Designing a minibinder against MoaD

A phenylalanine in a loop, with small hydrophobic residues and an acidic stretch nearby, marked the binding site on the target, molybdenum cofactor biosynthesis protein MoaD from Halorhodospira halochloris. All structures and effects on binding described here were computed, not measured.

Target sequence: MSTTKEHIAVYIEFFGAFREYGTGVELSLESGCRAEQVKLALESTIGSGAANLLTHSVLADEEQILGPDWQLDKPAHLAILPPVSGG

Starting binder, 94 residues: PPRRRRLNREELERLLREVMSGYSEIFEEFKELVREVLQGGGGEEGERLRIAYRRLFRILVQVIRRFFHENGVVISVEELEELFQRYVRENLLN

Backbone model:
């Protein structure tokens, strides 16, 4: 039986405005974690100064833009994409 | 907005230019990665570049798909990939 206490590696690659925080970061997150929870964990790691940027950013992988139904169920390599220019 | 419409090539390119101008910093990063892949040889560093290229290509395709969907445009993933590959090729010299 899979438990909600399992931690899964998530690498988040930075692009655009996120480059000021480096090239990426590895997080260890609970199985079942949703995209918004991933963004909250990222904020905790890179600092509250990124809160506004993160609010308007999206997470993506090779197959999709992560929507509200996405759940972390295996090791993931994600990209955090800053908001559209001029917005 | 209209639902379920197909666009001609010129219209698709215009819409593609619109979304890429909104992600211009990432698109410039992608173009540089493409140039590095084209200059790369075999070996471990060349393979890392090709892996990075394939990943970012696919990620950008998802961004474009979402934008096209939001604008009611009907296009298959395969057609979109071809369109984006052509767009990238035409923009490498600019």
């Amino acid at each position: 039986m899979s438990t909600t206490k399992e931690h899964i590696a998530v690498y988040i690659e930075f692009f655009g405005a996120f480059r000021e925080y480096g090239t990426g970061v590895e997080l260890s997150l609970e199985s079942g974690c949703r995209a918004e929870q991933v963004k909250l964990a990222l904020e905790s790691t890179i600092g509250s100064g990124a809160a506004n940027l993160l609010t308007h950013s999206v997470l993506a992988d090779e197959e999709q833009i992560l929507g509200p139904d996405w759940q972390l169920d295996k090791p993931a390599h994600l990209a955090i994409l800053p908001p559209v220019s001029g917005g | 907005p209209p639902r379920r419409r197909r666009l001609n090539r010129e219209e698709l390119e215009r819409l593609l230019r619109e979304v890429m101008s909104g992600y211009s910093e990432i698109f410039e990063e992608f173009k540089e990665l493409v140039r590095e892949v084209l200059q790369g040889g075999g070996g471990e560093e060349g393979e890392r570049l090709r892996i990075a290229y394939r990943r970012l290509f696919r990620i950008l395709v998802q961004v474009i798909r979402r934008f096209f969907h939001e604008n009611g445009v009907v296009i298959s993933v395969e057609e979109l990939e071809e369109l984006f590959q052509r767009y990238v090729r035409e923009n490498l010299l600019n």

Two binder helices formed the starting interface. The first lay against target F15, G16, R19 and the stretch from L81 to S85. The second reached target F15, D61 through I65, and the strand residues H77, A79 and L81. Each trial made substitutions in the running best, initially this starting binder.

Trial 1 changed E to D at position 29 and I to T at position 59. Binder E29 had a salt bridge to target R19 and a hydrogen bond to the G16 backbone, while I59 rested on target D61, A79 and L81. The pair ranked far worse and gave no reliable pose. A shorter acid, a more polar residue at 59, or both may have been responsible.

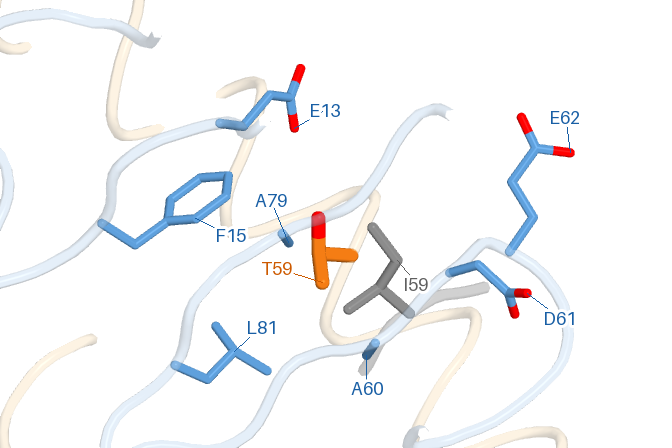
I to T at position 59 near target D61, A79 and L81, with the old side chain gray, the new one orange and target residues blue. These views use one predicted model apiece and draw its polar contacts as dashes; a bond that most other predictions lack is treated as absent in the text.

Trial 2 changed only E to W at position 29, replacing the partner of target R19 and G16. The predicted effect was strongly negative, and the binder could not be placed with confidence. Tryptophan cannot form the salt bridge and was probably too bulky there.

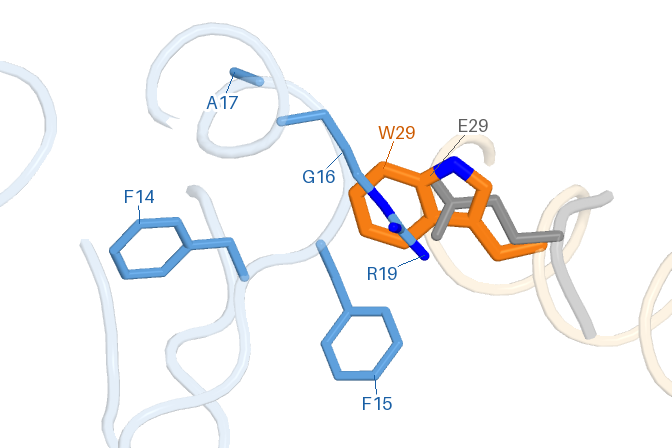
E to W at position 29, overlaid on the earlier pose, near target F15, G16 and R19.

Trial 3 combined L to V at position 56, which touched target F15, with I to V at position 59, over target D61, A79 and L81. It ranked far worse. No dependable pose emerged; shortening both side chains may have left too little hydrophobic packing.

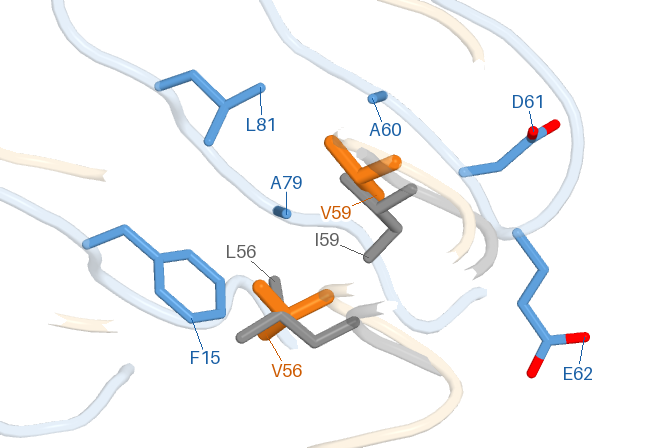
L to V at position 56 and I to V at position 59, near target F15, A79 and L81.

Trial 4 made E to P at position 25, which grazed target G16 and A17, and R to E at position 66, which lay against target I65. The predicted effect was strongly negative, leaving the binding mode uncertain. Proline could have distorted the first helix, and glutamate could have been repelled by the target's acidic loop.

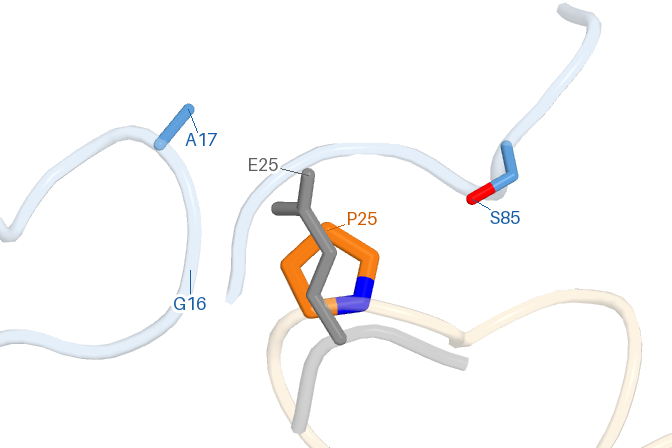
E to P at position 25, overlaid on the earlier pose, near target G16, A17 and S85.

Trial 5 changed F to L at position 30 and L to A at position 93, neither in regular contact with the target. It ranked better and became the running best. The new residues made no consistent contact either, but binder V19 now met target V84, and binder Y23 met target P82 and hydrogen-bonded to its backbone. Hydrogen bonds to target S85 and G16 disappeared, as did the packing of binder I26 on target L81. The benefit was presumably indirect and could not be assigned to either substitution.

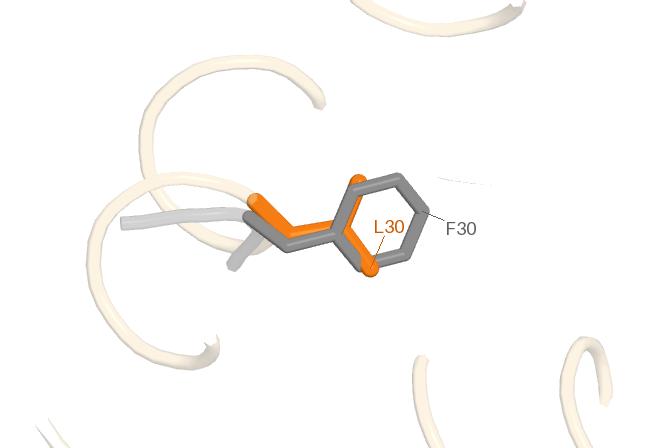
F to L at position 30, with no target residue close enough to draw.

Trial 6 changed E to S at position 25, by then without a consistent target contact. The predicted effect was positive, and the serine was carried forward. It only brushed target G16, so the gain may have come from removing bulk or negative charge at the rim.

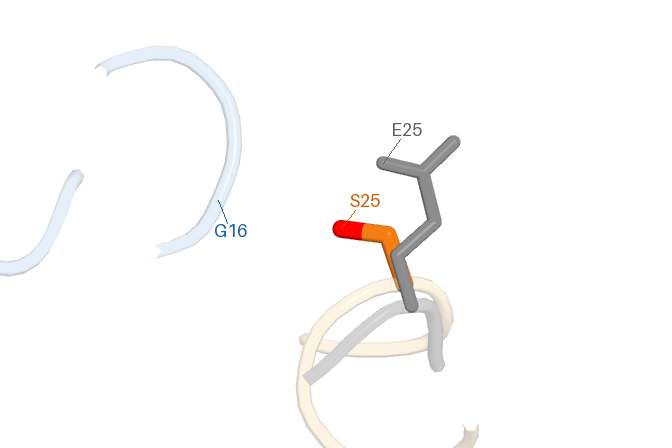
E to S at position 25, beside target G16.

Trial 7 paired V to K at position 19, against target V84, with I to L at position 59, against target D61, E62, A79 and L81. The design ranked far worse. K19 still reached V84, but L59 touched only target F15 and A79, and binder Y23 lost its packing on target L81 and P82. Either charge beside a hydrophobic residue or leucine's different branching could have disturbed the fit.

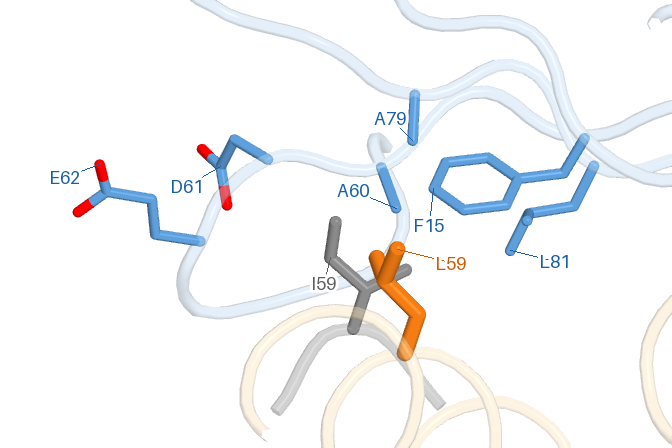
I to L at position 59, near target F15, D61, A79 and L81.

Trial 8 changed E to Q at position 29, the salt-bridge partner of target R19, and I to V at position 59, on target D61, E62, A79 and L81. A large negative effect was predicted. Q29 merely skimmed target F15, G16 and R19, whereas V59 kept all its partners except E62. The lost charge pair seemed the likelier cause, though it was not isolated.

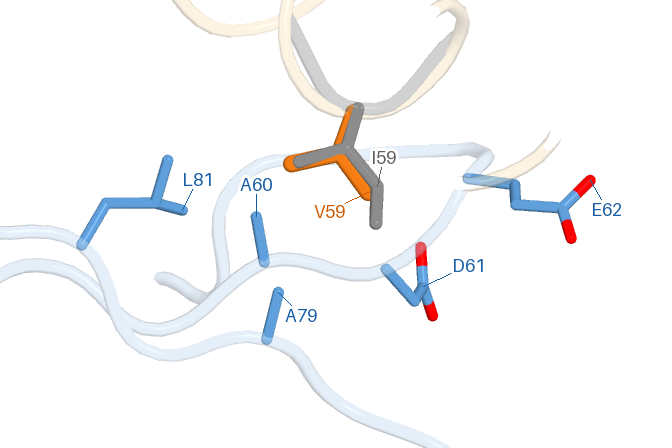
I to V at position 59, near target D61, E62, A79 and L81.

Trial 9 changed R to K at position 66, which leaned on target I65. It ranked worse. Lysine kept that contact, but packing on target P82 and V84 thinned elsewhere. Arginine's broader, flatter end may have seated the helix better.

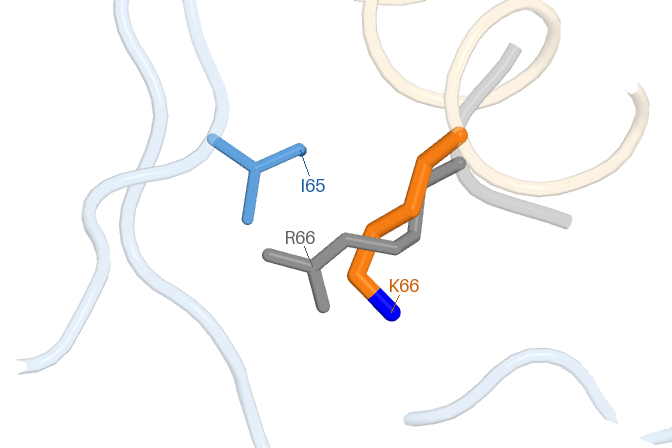
R to K at position 66, beside target I65.

Trial 10 changed F to R at position 67, which touched target V84 in the running best. The predicted effect was strongly negative. Arginine still reached V84, but binder V19 no longer did, and binder Y23 lost its contact with target L81 and its hydrogen bond to P82. A charge probably suited this hydrophobic cluster poorly.

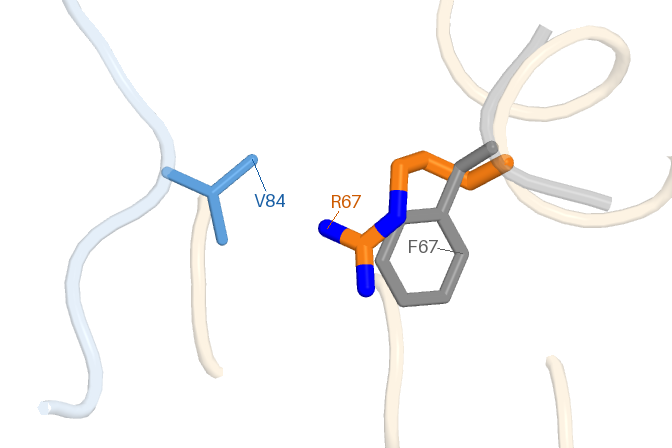
F to R at position 67, beside target V84.

Trial 11 combined L to A at position 12, which had no regular target contact, with I to V at position 59, on target D61, E62, A79 and L81. It ranked better, and both substitutions were kept. A12 stayed off the interface and V59 retained D61, A79 and L81. Binder R54 gained a salt bridge to target E62, while binder R55 lost one to target E13 and a hydrogen bond to the H77 backbone. Neither substitution could be credited alone, but the tolerance of valine here suggested that its companions had caused the losses in trials 3 and 8.

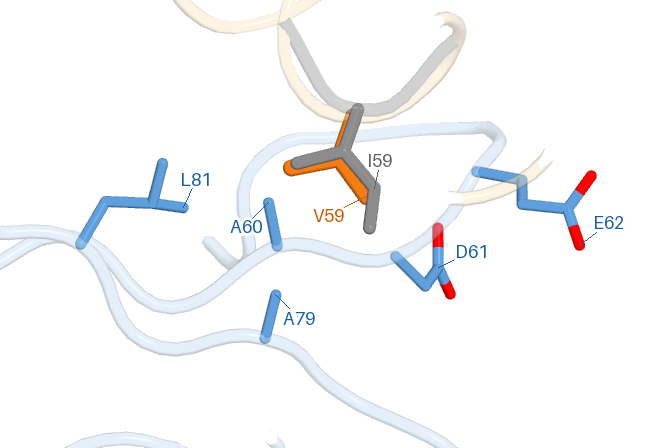
I to V at position 59, with target A60, D61, E62, A79 and L81.

Trial 12 made I to V at position 26, against target F15 and G16, and F to Y at position 67, against target V84. The predicted effect was negative. Y67 held V84, V26 exchanged G16 for target L81, and binder V59 lost L81. Either the shifted packing or the added hydroxyl might have been the cost.

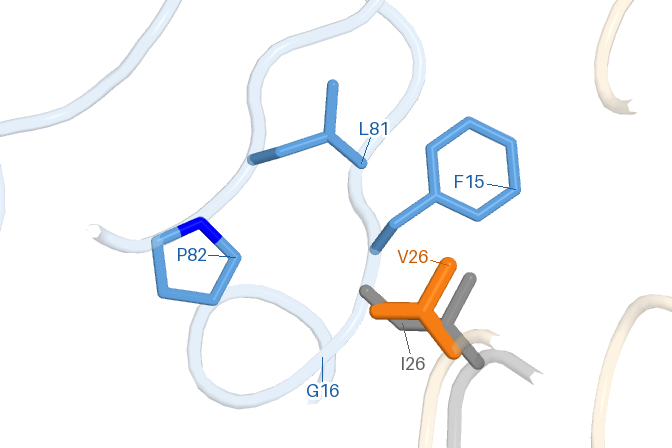
I to V at position 26, near target F15, G16, L81 and P82.

Trial 13 repeated I to V at position 26, on target F15 and G16, with V to A at position 37, off the interface. This design ranked worse. A37 made no consistent contact, while V26 again traded G16 for target L81 and binder V59 lost L81. The recurring pattern implicated valine at 26 without proving it.

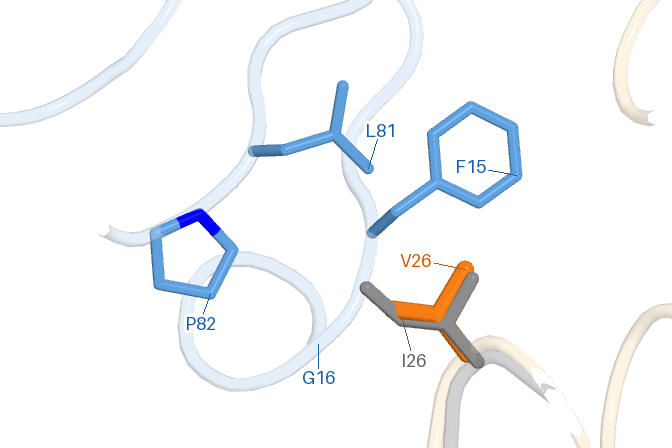
I to V at position 26, with target F15, G16, L81 and P82.

Trial 14 changed I to F at position 26, the neighbor of target F15 and G16. It ranked far worse and yielded no trustworthy pose. The ring was probably too large for the space isoleucine filled.

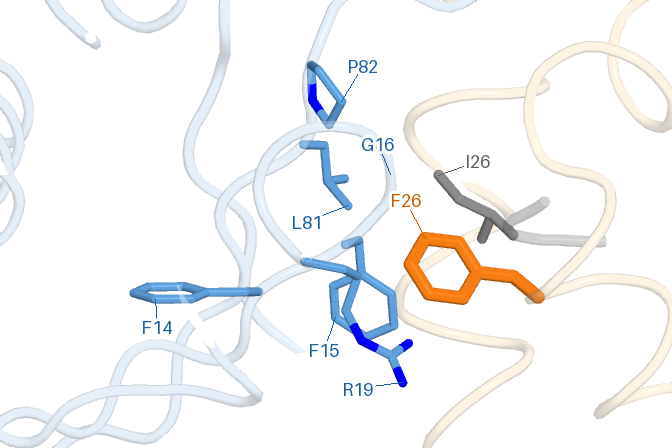
I to F at position 26, near target F15, G16, L81 and P82.

Trial 15 changed Y to M at position 23, which covered target L81, P82 and V84 and hydrogen-bonded to the P82 backbone. The predicted effect was strongly negative. Methionine kept only V84, suggesting that the ring's breadth, its hydroxyl, or both mattered.

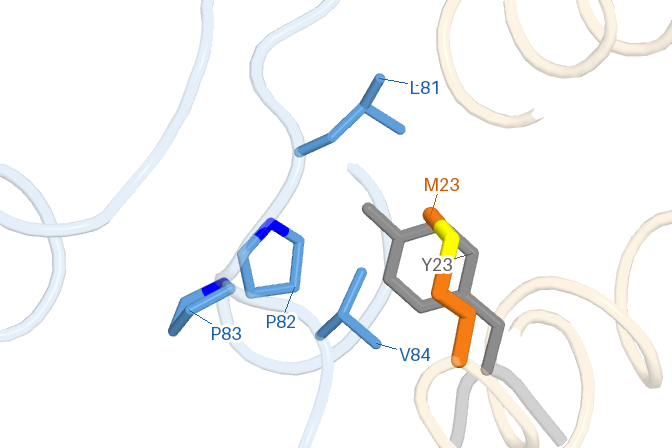
Y to M at position 23, beside target L81 through V84.

Trial 16 combined G to A at position 22, which grazed target V84, with E to A at position 29, paired with target R19. It ranked far worse, with no reliable placement. Losing the acid was a plausible cause, although a methyl at 22 might also have crowded the target loop.

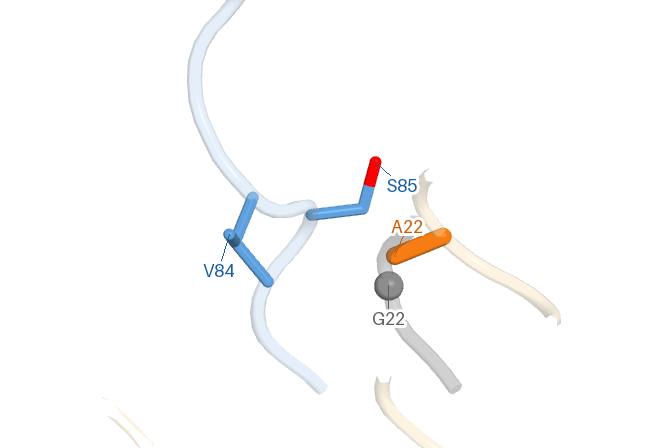
G to A at position 22, near target V84 and S85.

Trial 17 changed L to F at position 56, on target F15, and F to I at position 67, on target V84. A strongly negative effect was predicted. F56 kept F15, but I67 hardly reached V84 and binder V19 lost it. Thinner cover of V84 or crowding at 56 could have explained this.

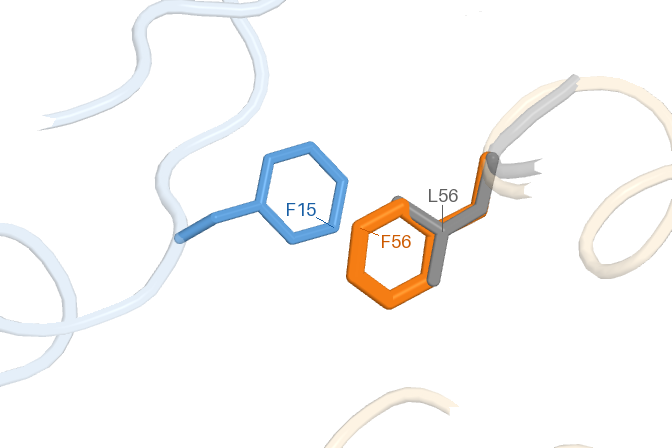
L to F at position 56, beside target F15.

Trial 18 made V to N at position 59, on target D61, A79 and L81, and V to W at position 63, which lightly touched target V58, I65, L81 and V84. The variant ranked far worse, and its pose was uncertain. An amide on a largely hydrophobic patch and a large ring in limited space were both plausible liabilities.

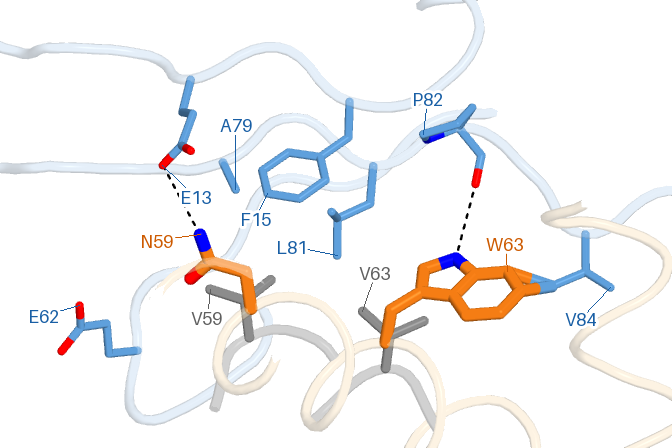
V to N at position 59 and V to W at position 63, near target F15, A79, L81 and V84.

Trial 19 paired I to A at position 26, against target F15 and G16, with F to Y at position 67, against target V84. The predicted effect was strongly negative, and no convincing pose remained. Since trial 12 differed only in having valine at 26, the deeper loss probably reflected a gap left by alanine.

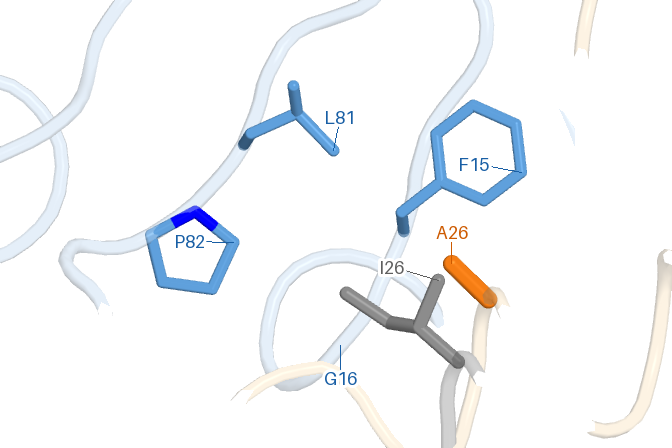
I to A at position 26, near target F15, G16, L81 and P82.

The overall best was the design from trial 11, which ranked far better than the start and had a confidently predicted interface. It carried L to A at position 12, E to S at position 25, F to L at position 30, I to V at position 59 and L to A at position 93.

Final binder: PPRRRRLNREEAERLLREVMSGYSSIFEELKELVREVLQGGGGEEGERLRIAYRRLFRVLVQVIRRFFHENGVVISVEELEELFQRYVRENLAN

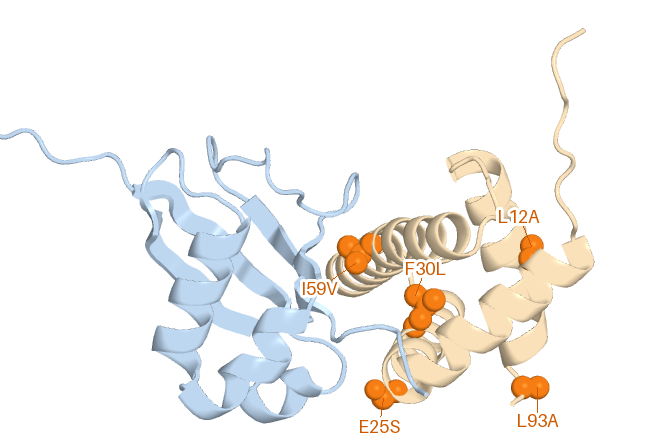
The final complex, with the target pale blue, the binder pale orange and side chains that differ from the start as orange spheres.

The predictions favored a closely sized hydrophobic center: binder I26 and L56 against target F15, and a compact, beta-branched residue at 59 over target A79 and L81. They favored tyrosine at 23, hydrogen-bonded to the target's P82 backbone, with nonpolar V19 and F67 joining it around target V84. At the edges they favored binder E29 opposite target R19, arginines at 54, 55 and 58 around target E62, and R66 on target I65, although the arginines around E62 were never varied. Serine was preferred to glutamate at 25.

The changes to avoid, on these predictions, were resizing residue 26, replacing Y23 or E29, and putting charged or polar side chains into the hydrophobic contacts. Gains came with modest substitutions, mostly at the rim or away from the target, that preserved the chemistry of the main contacts.